Edits to a minibinder against the Brachybacterium YokE-like PH domain-containing protein

Target sequence: MGALLLTPPTMGAMASTPASMSYATALVRNELFASPGLQRDVPKVLDPEEQVLLALPGVAGDFPDVLVVTARRLLVVKVTGGLMGAKVKREVPAPAVTRVSYRAGAFSRVKLAVQGRRDLAFMPHRKADAERFAGELAHLLRTGELPA

Starting binder sequence: EFEVEEDDNGVIFRFDYFQFRLDKDGNISMRLVDMPAGLRPEDVEAYYDSEGMDLIADVYDEAVEEYRRRRRRR

Backbone model:
Amino acid sequence: MGALLLTPPTMGAMASTPASMSYATALVRNELFASPGLQRDVPKVLDPEEQVLLALPGVAGDFPDVLVVTARRLLVVKVTGGLMGAKVKREVPAPAVTRVSYRAGAFSRVKLAVQGRRDLAFMPHRKADAERFAGELAHLLRTGELPA
Amino acid sequence: EFEVEEDDNGVIFRFDYFQFRLDKDGNISMRLVDMPAGLRPEDVEAYYDSEGMDLIADVYDEAVEEYRRRRRRR
């Protein structure tokens, strides 16, 4: 527990947590679109100390998905506009993800093989972001570290 | 079950209550269309998931390839 977590927040606690800060860092690497909860609400479903490694926004719309990768798990998070503003649609432990691939097409997808469970397919907002995401996740799966 | 058309802003795909646009920059957007009275966006949201999107995308990819193949002969 860090000393910053022991002092009264000047803003909301999630705004200053490792989860919210690392999510914002990961998210801004993508081309973004206007969504009330994309930046504000998605990190609320994470543990405050959880480090986000990668994030990929889904198809642009009022209630977009975001694919979030942490050291512990991968999450598909839906922006909802409700009280919390976001909810977890799917969660898989990080060790259960055995392969990632990028499926090119008119509608590109990131596809994840999940041990003992159905594959995860995710349709991105932007093809180039998804291709980069799949490459970086593949590197992470292979080496245990993000590329430089 | 699905329709494909193209306008000045990209390719449009329609399936059930979903209209997807793939623009010229490679960006994908979606909106809900033609919902019956009483059907809420939240209820349609449960229908939309990663596995369902993969199935729809495969169908759309095939349709776009056929559509563009036919247009190249002009």
């Amino acid at each position: 527990m860090g000393a910053l977590l022991l002092t009264p927040p000047t803003m909301g606690a999630m705004a200053s947590t490792p989860a919210s800060m690392s999510y914002a860092t990961a998210l801004v690497r993508n081309e973004l679109f206007a969504s009330p909860g994309l930046q504000r609400d998605v990190p609320k479903v994470l543990d405050p100390e959880e480090q986000v490694l990668l994030a990929l926004p889904g198809v642009a719309g009022d209630f977009p998905d975001v694919l979030v990768v942490t050291a512990r798990r991968l999450l598909v998070v839906k922006v909802t506009g409700g009280l919390m503003g976001a909810k977890v649609k799917r969660e898989v432990p990080a060790p259960a993800v055995t392969r990632v691939s990028y499926r090119a097409g008119a509608f590109s997808r990131v596809k994840l093989a999940v041990q003992g469970r159905r594959d995860l397919a995710f349709m991105p907002h932007r093809k180039a972001d998804a291709e980069r995401f799949a490459g970086e996740l593949a590197h992470l799966l292979r080496t245990g570290e993000l590329p430089a | 079950e699905f329709e494909v058309e193209e306008d000045d802003n990209g390719v449009i795909f329609r399936f059930d209550y979903f209209q997807f646009r793939l623009d010229k920059d490679g960006n994908i957007s979606m909106r809900l269309v033609d919902m019956p009275a009483g059907l809420r966006p939240e209820d349609v949201e449960a229908y939309y998931d990663s596995e369902g999107m993969d199935l729809i995308a495969d169908v759309y990819d095939e349709a776009v390839e056929e559509y563009r193949r036919r247009r190249r002969r002009r």

All structures here were predicted, and every verdict on binding was computed from their interfaces rather than measured.

Round 1 changed the starting binder, the initial reference, from F to I at position 13 and from E to H at position 51. F13, in strand 2, rested against target F107, while E51, in helix 2, had no consistent partner. The edited binder was predicted to underperform the reference by a wide margin. No reliable binding pose emerged. Isoleucine may have covered F107 less well than an aromatic ring, but this round could not separate the edits.

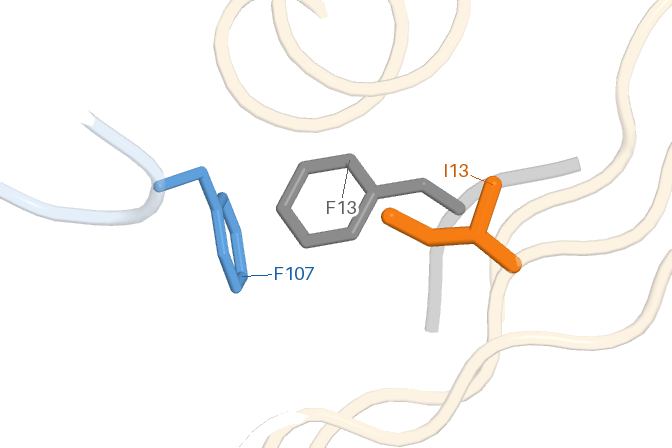
F to I at position 13 beside target F107, with the old side chain gray, the new one orange and the target blue. Only one of the repeated predictions is pictured each time, with dashes for its possible hydrogen bonds; the description keeps to bonds found in a majority of the models.

Round 2 changed L to Y at position 22, in strand 3, where leucine touched target A106. With tyrosine, the complex was expected to be much less stable. The binder could not be placed with confidence, possibly because the bulky ring did not fit the space leucine had filled.

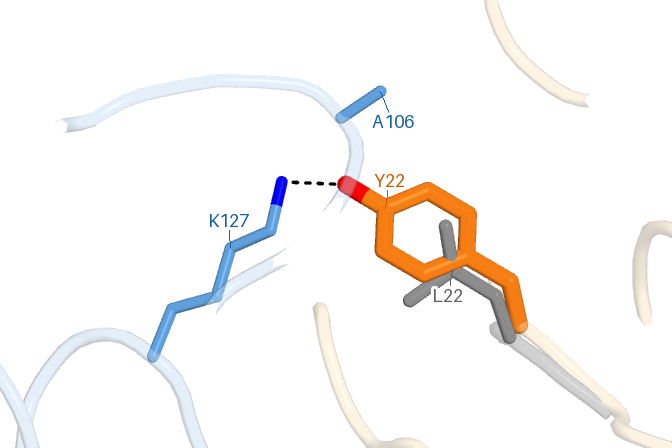
L to Y at position 22, with target A106 and K127.

Round 3 combined S to L at position 29 with M to V at position 53. S29, in strand 4, lay against target A60, and M53, in helix 2, against target M123. The variant ranked far below the reference in predicted binding. Its pose was unresolved. Leucine may have crowded the strand, or branched valine may have suited the helix poorly.

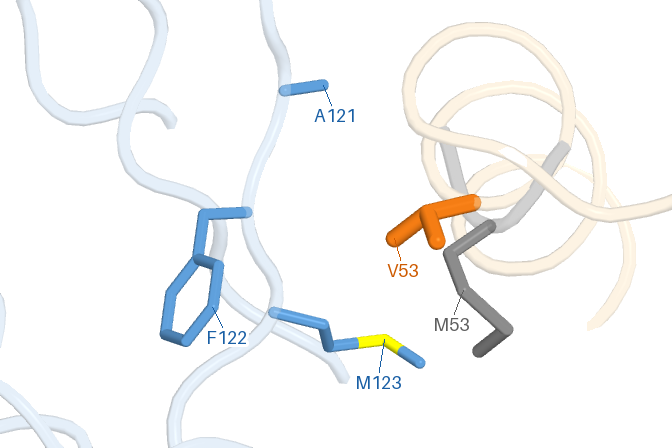
M to V at position 53, with target A121, F122 and M123.

Round 4 tested E to H at position 51 alone, replacing a glutamate with no regular target contact. The computed verdict was strongly destabilizing for binding. There was no dependable pose, and the contacts did not explain the loss. This edit alone could have accounted for round 1, leaving the effect of I13 unknown.

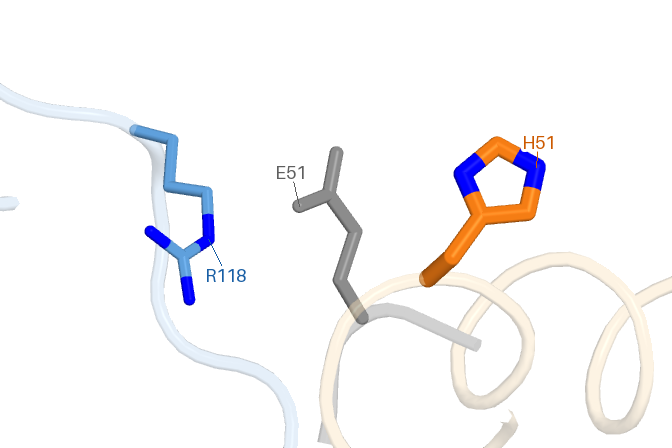
E to H at position 51, overlaid on the reference pose near target R118.

Round 5 changed L to K at position 22 and D to P at position 54. L22 touched target A106, and D54, in helix 2, formed salt bridges with target R109 and K111. This binder was predicted to fall far short of the reference. It found no convincing placement. A charge at a nonpolar contact, the lost salt bridges or a proline within the helix could each have been responsible.

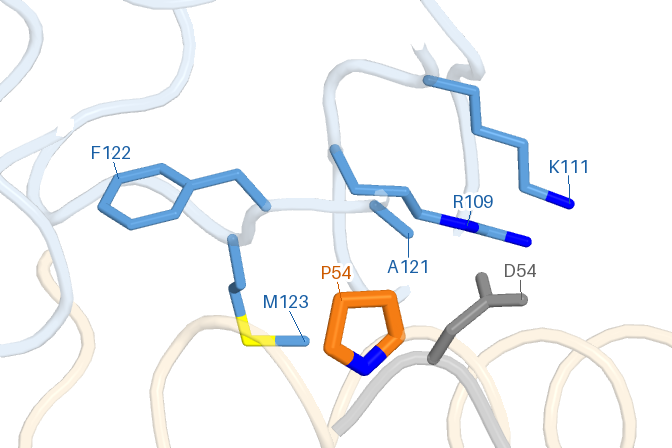
D to P at position 54, with target R109, K111 and A121 to M123.

Round 6 changed M to V at position 30 and D to S at position 61. M30, in strand 4, shared a backbone hydrogen bond with target A60. D61, in helix 2, hydrogen-bonded to the target backbone at A106 and F107 and paired with target R109. The modelled complex was much less stable, with an uncertain pose. Serine may have been too short to reach that loop, although the valine could also have contributed.

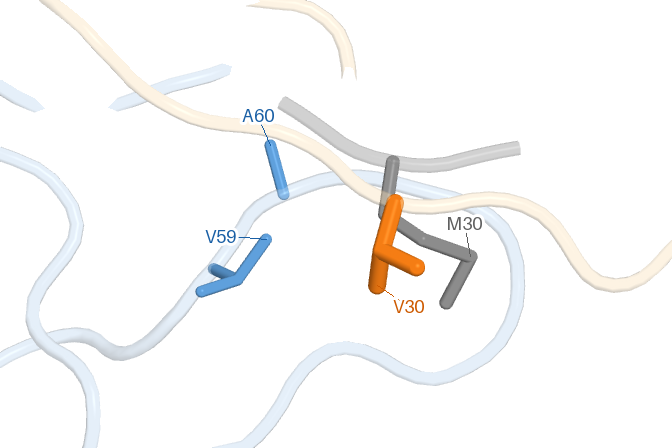
M to V at position 30, with target V59 and A60.

Round 7 changed E to I at position 51 and D to W at position 58, both in helix 2. E51 had no fixed partner, whereas D58 made salt bridges with target R103 and R109. The prediction put this binder far below the reference and gave no clear pose. Removing acids near a basic surface plausibly hurt, but since position 51 was already sensitive, the tryptophan could not be singled out.

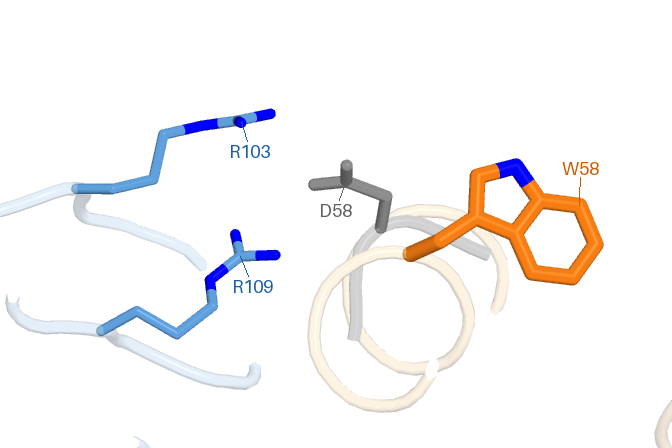
D to W at position 58, overlaid on the reference pose near target R103 and R109.

Round 8 changed M to Q at position 53 and Y to L at position 60. These helix 2 residues leaned on target M123 and F107, respectively. The pair was computed to stabilize binding, and the variant became the reference. Q53 kept the M123 contact and added a hydrogen bond to its backbone, while L60 still met F107. Binder L22 also reached target F107, and binder M30 reached target V59. The smaller leucine may have let the surfaces settle closer, though neither edit was tested alone.

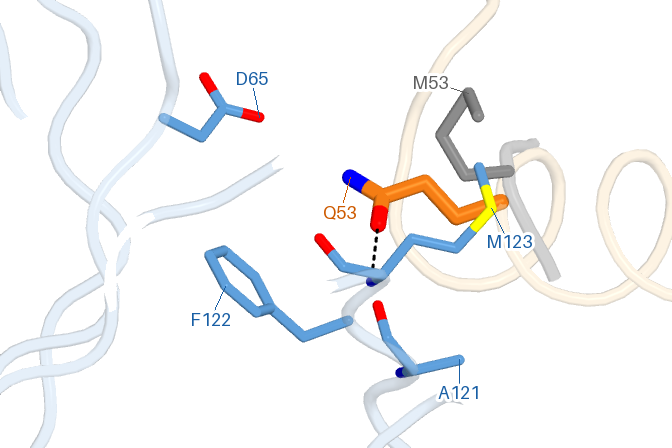
M to Q at position 53, with target D65 and A121 to M123.

Round 9 changed L to R at position 22 and Y to M at position 48. L22 now sat against target F107, and Y48, in a binder loop, against target M123. The new binder was predicted to underperform the reference badly. No trustworthy pose was found. Tyrosine, lysine and arginine at 22 had all accompanied large losses, suggesting a need for a compact nonpolar residue, although only tyrosine was tested alone.

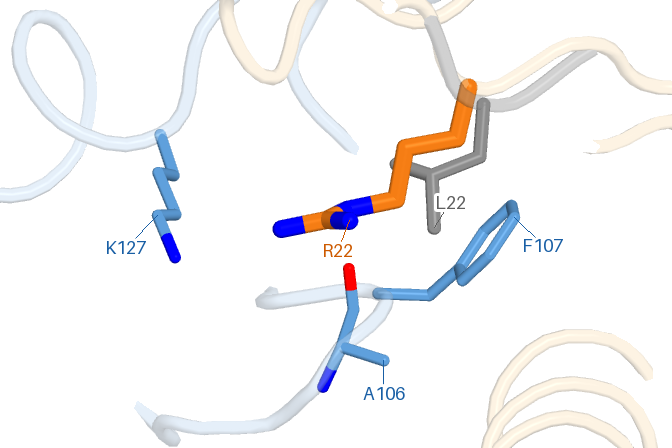
L to R at position 22, with target A106, F107 and K127.

Round 10 changed D to N at position 61. On the target, the aspartate touched G105, hydrogen-bonded to the backbone of A106 and F107, and formed a salt bridge with R109. With asparagine, the complex was expected to be more stable, and the edit was carried forward. N61 kept the backbone bonds and lay against F107, giving up the salt bridge and the G105 contact. A neutral amide probably cost less to bury beside an aromatic ring than a charged carboxylate.

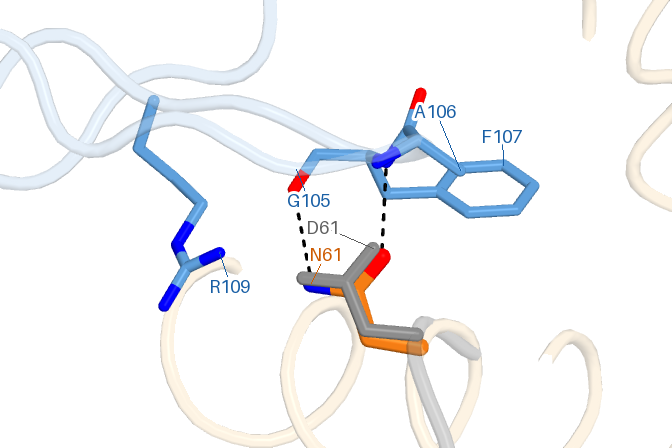
D to N at position 61, with target G105, A106, F107 and R109.

Round 11 changed L to W at position 60, where leucine contacted target F107. The variant ranked far below the reference as a predicted binder. Its position on the target was indeterminate. Tryptophan was probably too large for the space around F107, consistent with the gain when leucine replaced tyrosine as part of round 8.

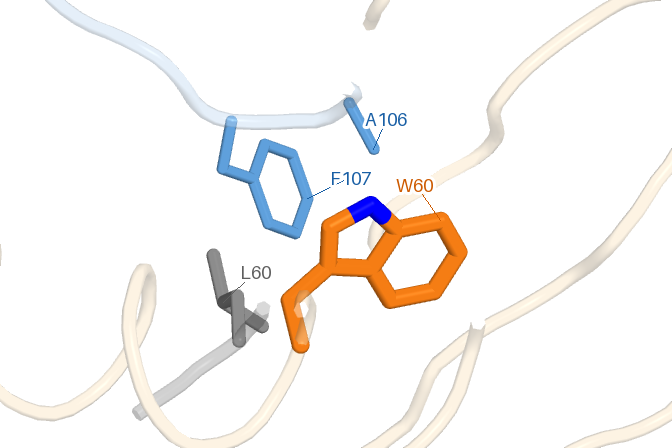
L to W at position 60, with target A106 and F107.

Round 12 changed G to S at position 38, a loop residue with no lasting target contact. The computed effect on binding was about neutral, and the edit was not kept. Serine found no partner either, presumably because it lay away from the interface.

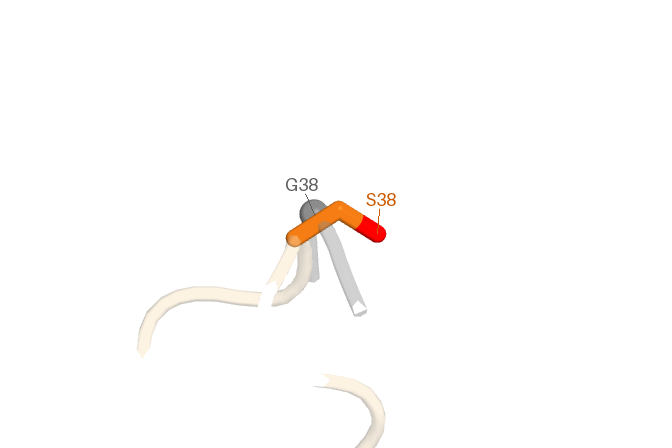
G to S at position 38, with no target residue near enough to draw.

Round 13 changed R to S at position 40, another loop residue without a steady partner on the target. This binder was predicted to roughly match the reference, which stayed unchanged. Serine also stayed clear of the target, suggesting that the charge here mattered little.

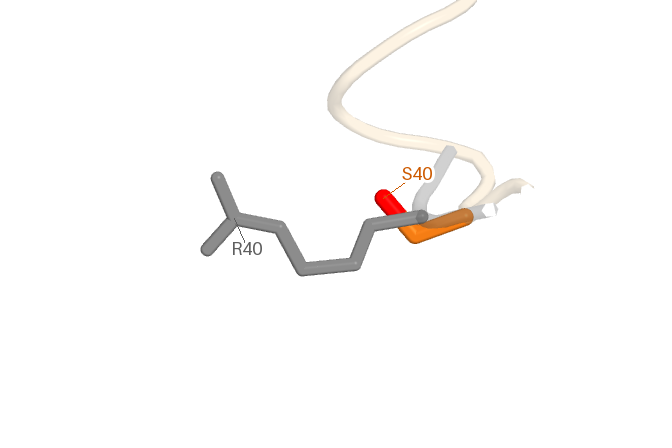
R to S at position 40, with no target residue close enough to show.

Round 14 changed I to Y at position 28 and V to T at position 64. I28, in strand 4, touched target V59 and F107 and made backbone hydrogen bonds with target A60 and H125. V64, in helix 2, covered target A106 and F107. The complex was modelled as much less stable. Y28 kept those contacts and added target K127 and a hydrogen bond to the A106 backbone, but T64 lost F107. Binder M30 and L32 gained bonds to target D62, while binder N27, M30 and S50 lost target E31, V59 and L120, respectively. Tyrosine may have shifted the strand, and polar threonine may have suited F107 poorly; the new hydrogen bonds evidently did not compensate.

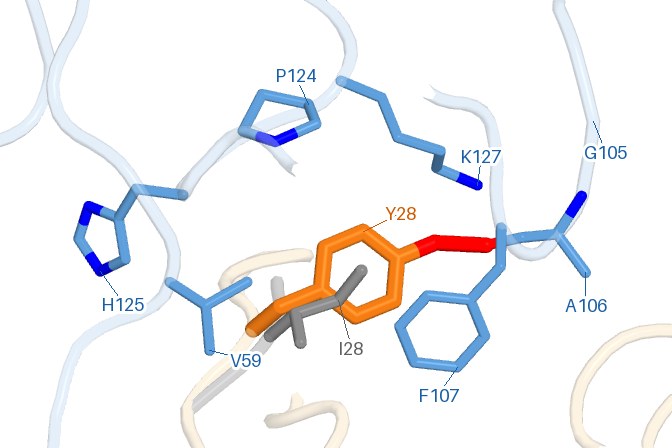
I to Y at position 28, with target residues including V59, A106, F107, H125 and K127.

Round 15 changed Q to P at position 53 and V to A at position 59, both in helix 2. Q53 hydrogen-bonded to target D65 and the M123 backbone, while binder V59 had no persistent contact. The variant ranked alongside the reference in predicted binding and was not adopted. P53 lost those bonds and rested on target A121. Binder D49 gained a salt bridge with target K89, and binder S50 lost target L120. Either the gains offset the losses or the glutamine's bonds contributed little.

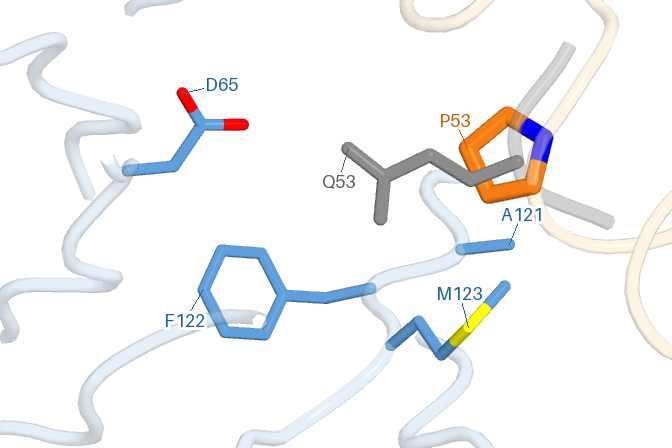
Q to P at position 53, with target D65 and A121 to M123.

Round 16 changed I to V at position 28 and I to F at position 56. I28 lay against target V59 and F107, and I56, in helix 2, only grazed target M123. The computed verdict was stabilizing for binding, and both edits were kept. V28 preserved the packing and the backbone bonds to target A60 and H125, F56 still only brushed M123, and binder Y48 lost its M123 contact. These contacts did not explain the gain, and neither edit could be credited alone.

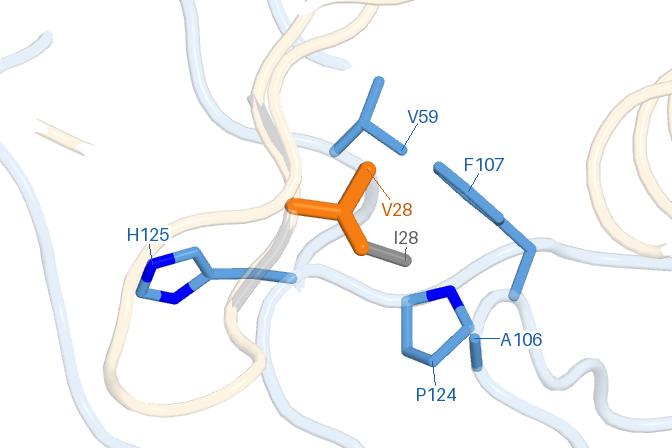
I to V at position 28, with target V59, A106, F107, P124 and H125.

The round 16 design was the best overall. It carried V28, Q53, F56, L60 and N61 and was predicted to bind far better than the start, with a confidently modelled interface.

Final binder sequence: EFEVEEDDNGVIFRFDYFQFRLDKDGNVSMRLVDMPAGLRPEDVEAYYDSEGQDLFADVLNEAVEEYRRRRRRR

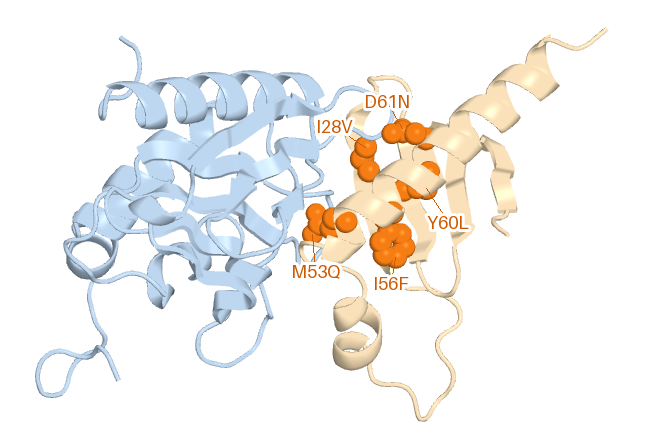
The final complex, with the target pale blue, the binder pale orange and side chains that differ from the start as orange spheres.

The predictions favored a binder that surrounded target A106 and F107 with nonpolar side chains, here F13, F20, L22, V28, L60 and V64. Modest aliphatic residues suited positions 22, 28, 60 and 64, and a neutral amide at 61 suited the backbone of that target loop better than an acid. Binder positions 28 and 30 anchored strand 4 through backbone bonds to target A60 and H125, with binder N27 bonding to target E31. In helix 2, the best design retained acidic D54 and D58 facing target R109 and K111, and E51 beside target R118. Binder Q53 bonded to target D65 and M123, although proline was tolerated there in a paired edit.

The predictions disfavored tyrosine at binder position 22, tryptophan at 60 and histidine at 51. Less certainly, because the edits came in pairs, they argued against a positive charge at 22, tyrosine at 28, threonine at 64, serine at 61 and loss of the acids at 54 or 58. Serine at loop positions 38 or 40 made little predicted difference.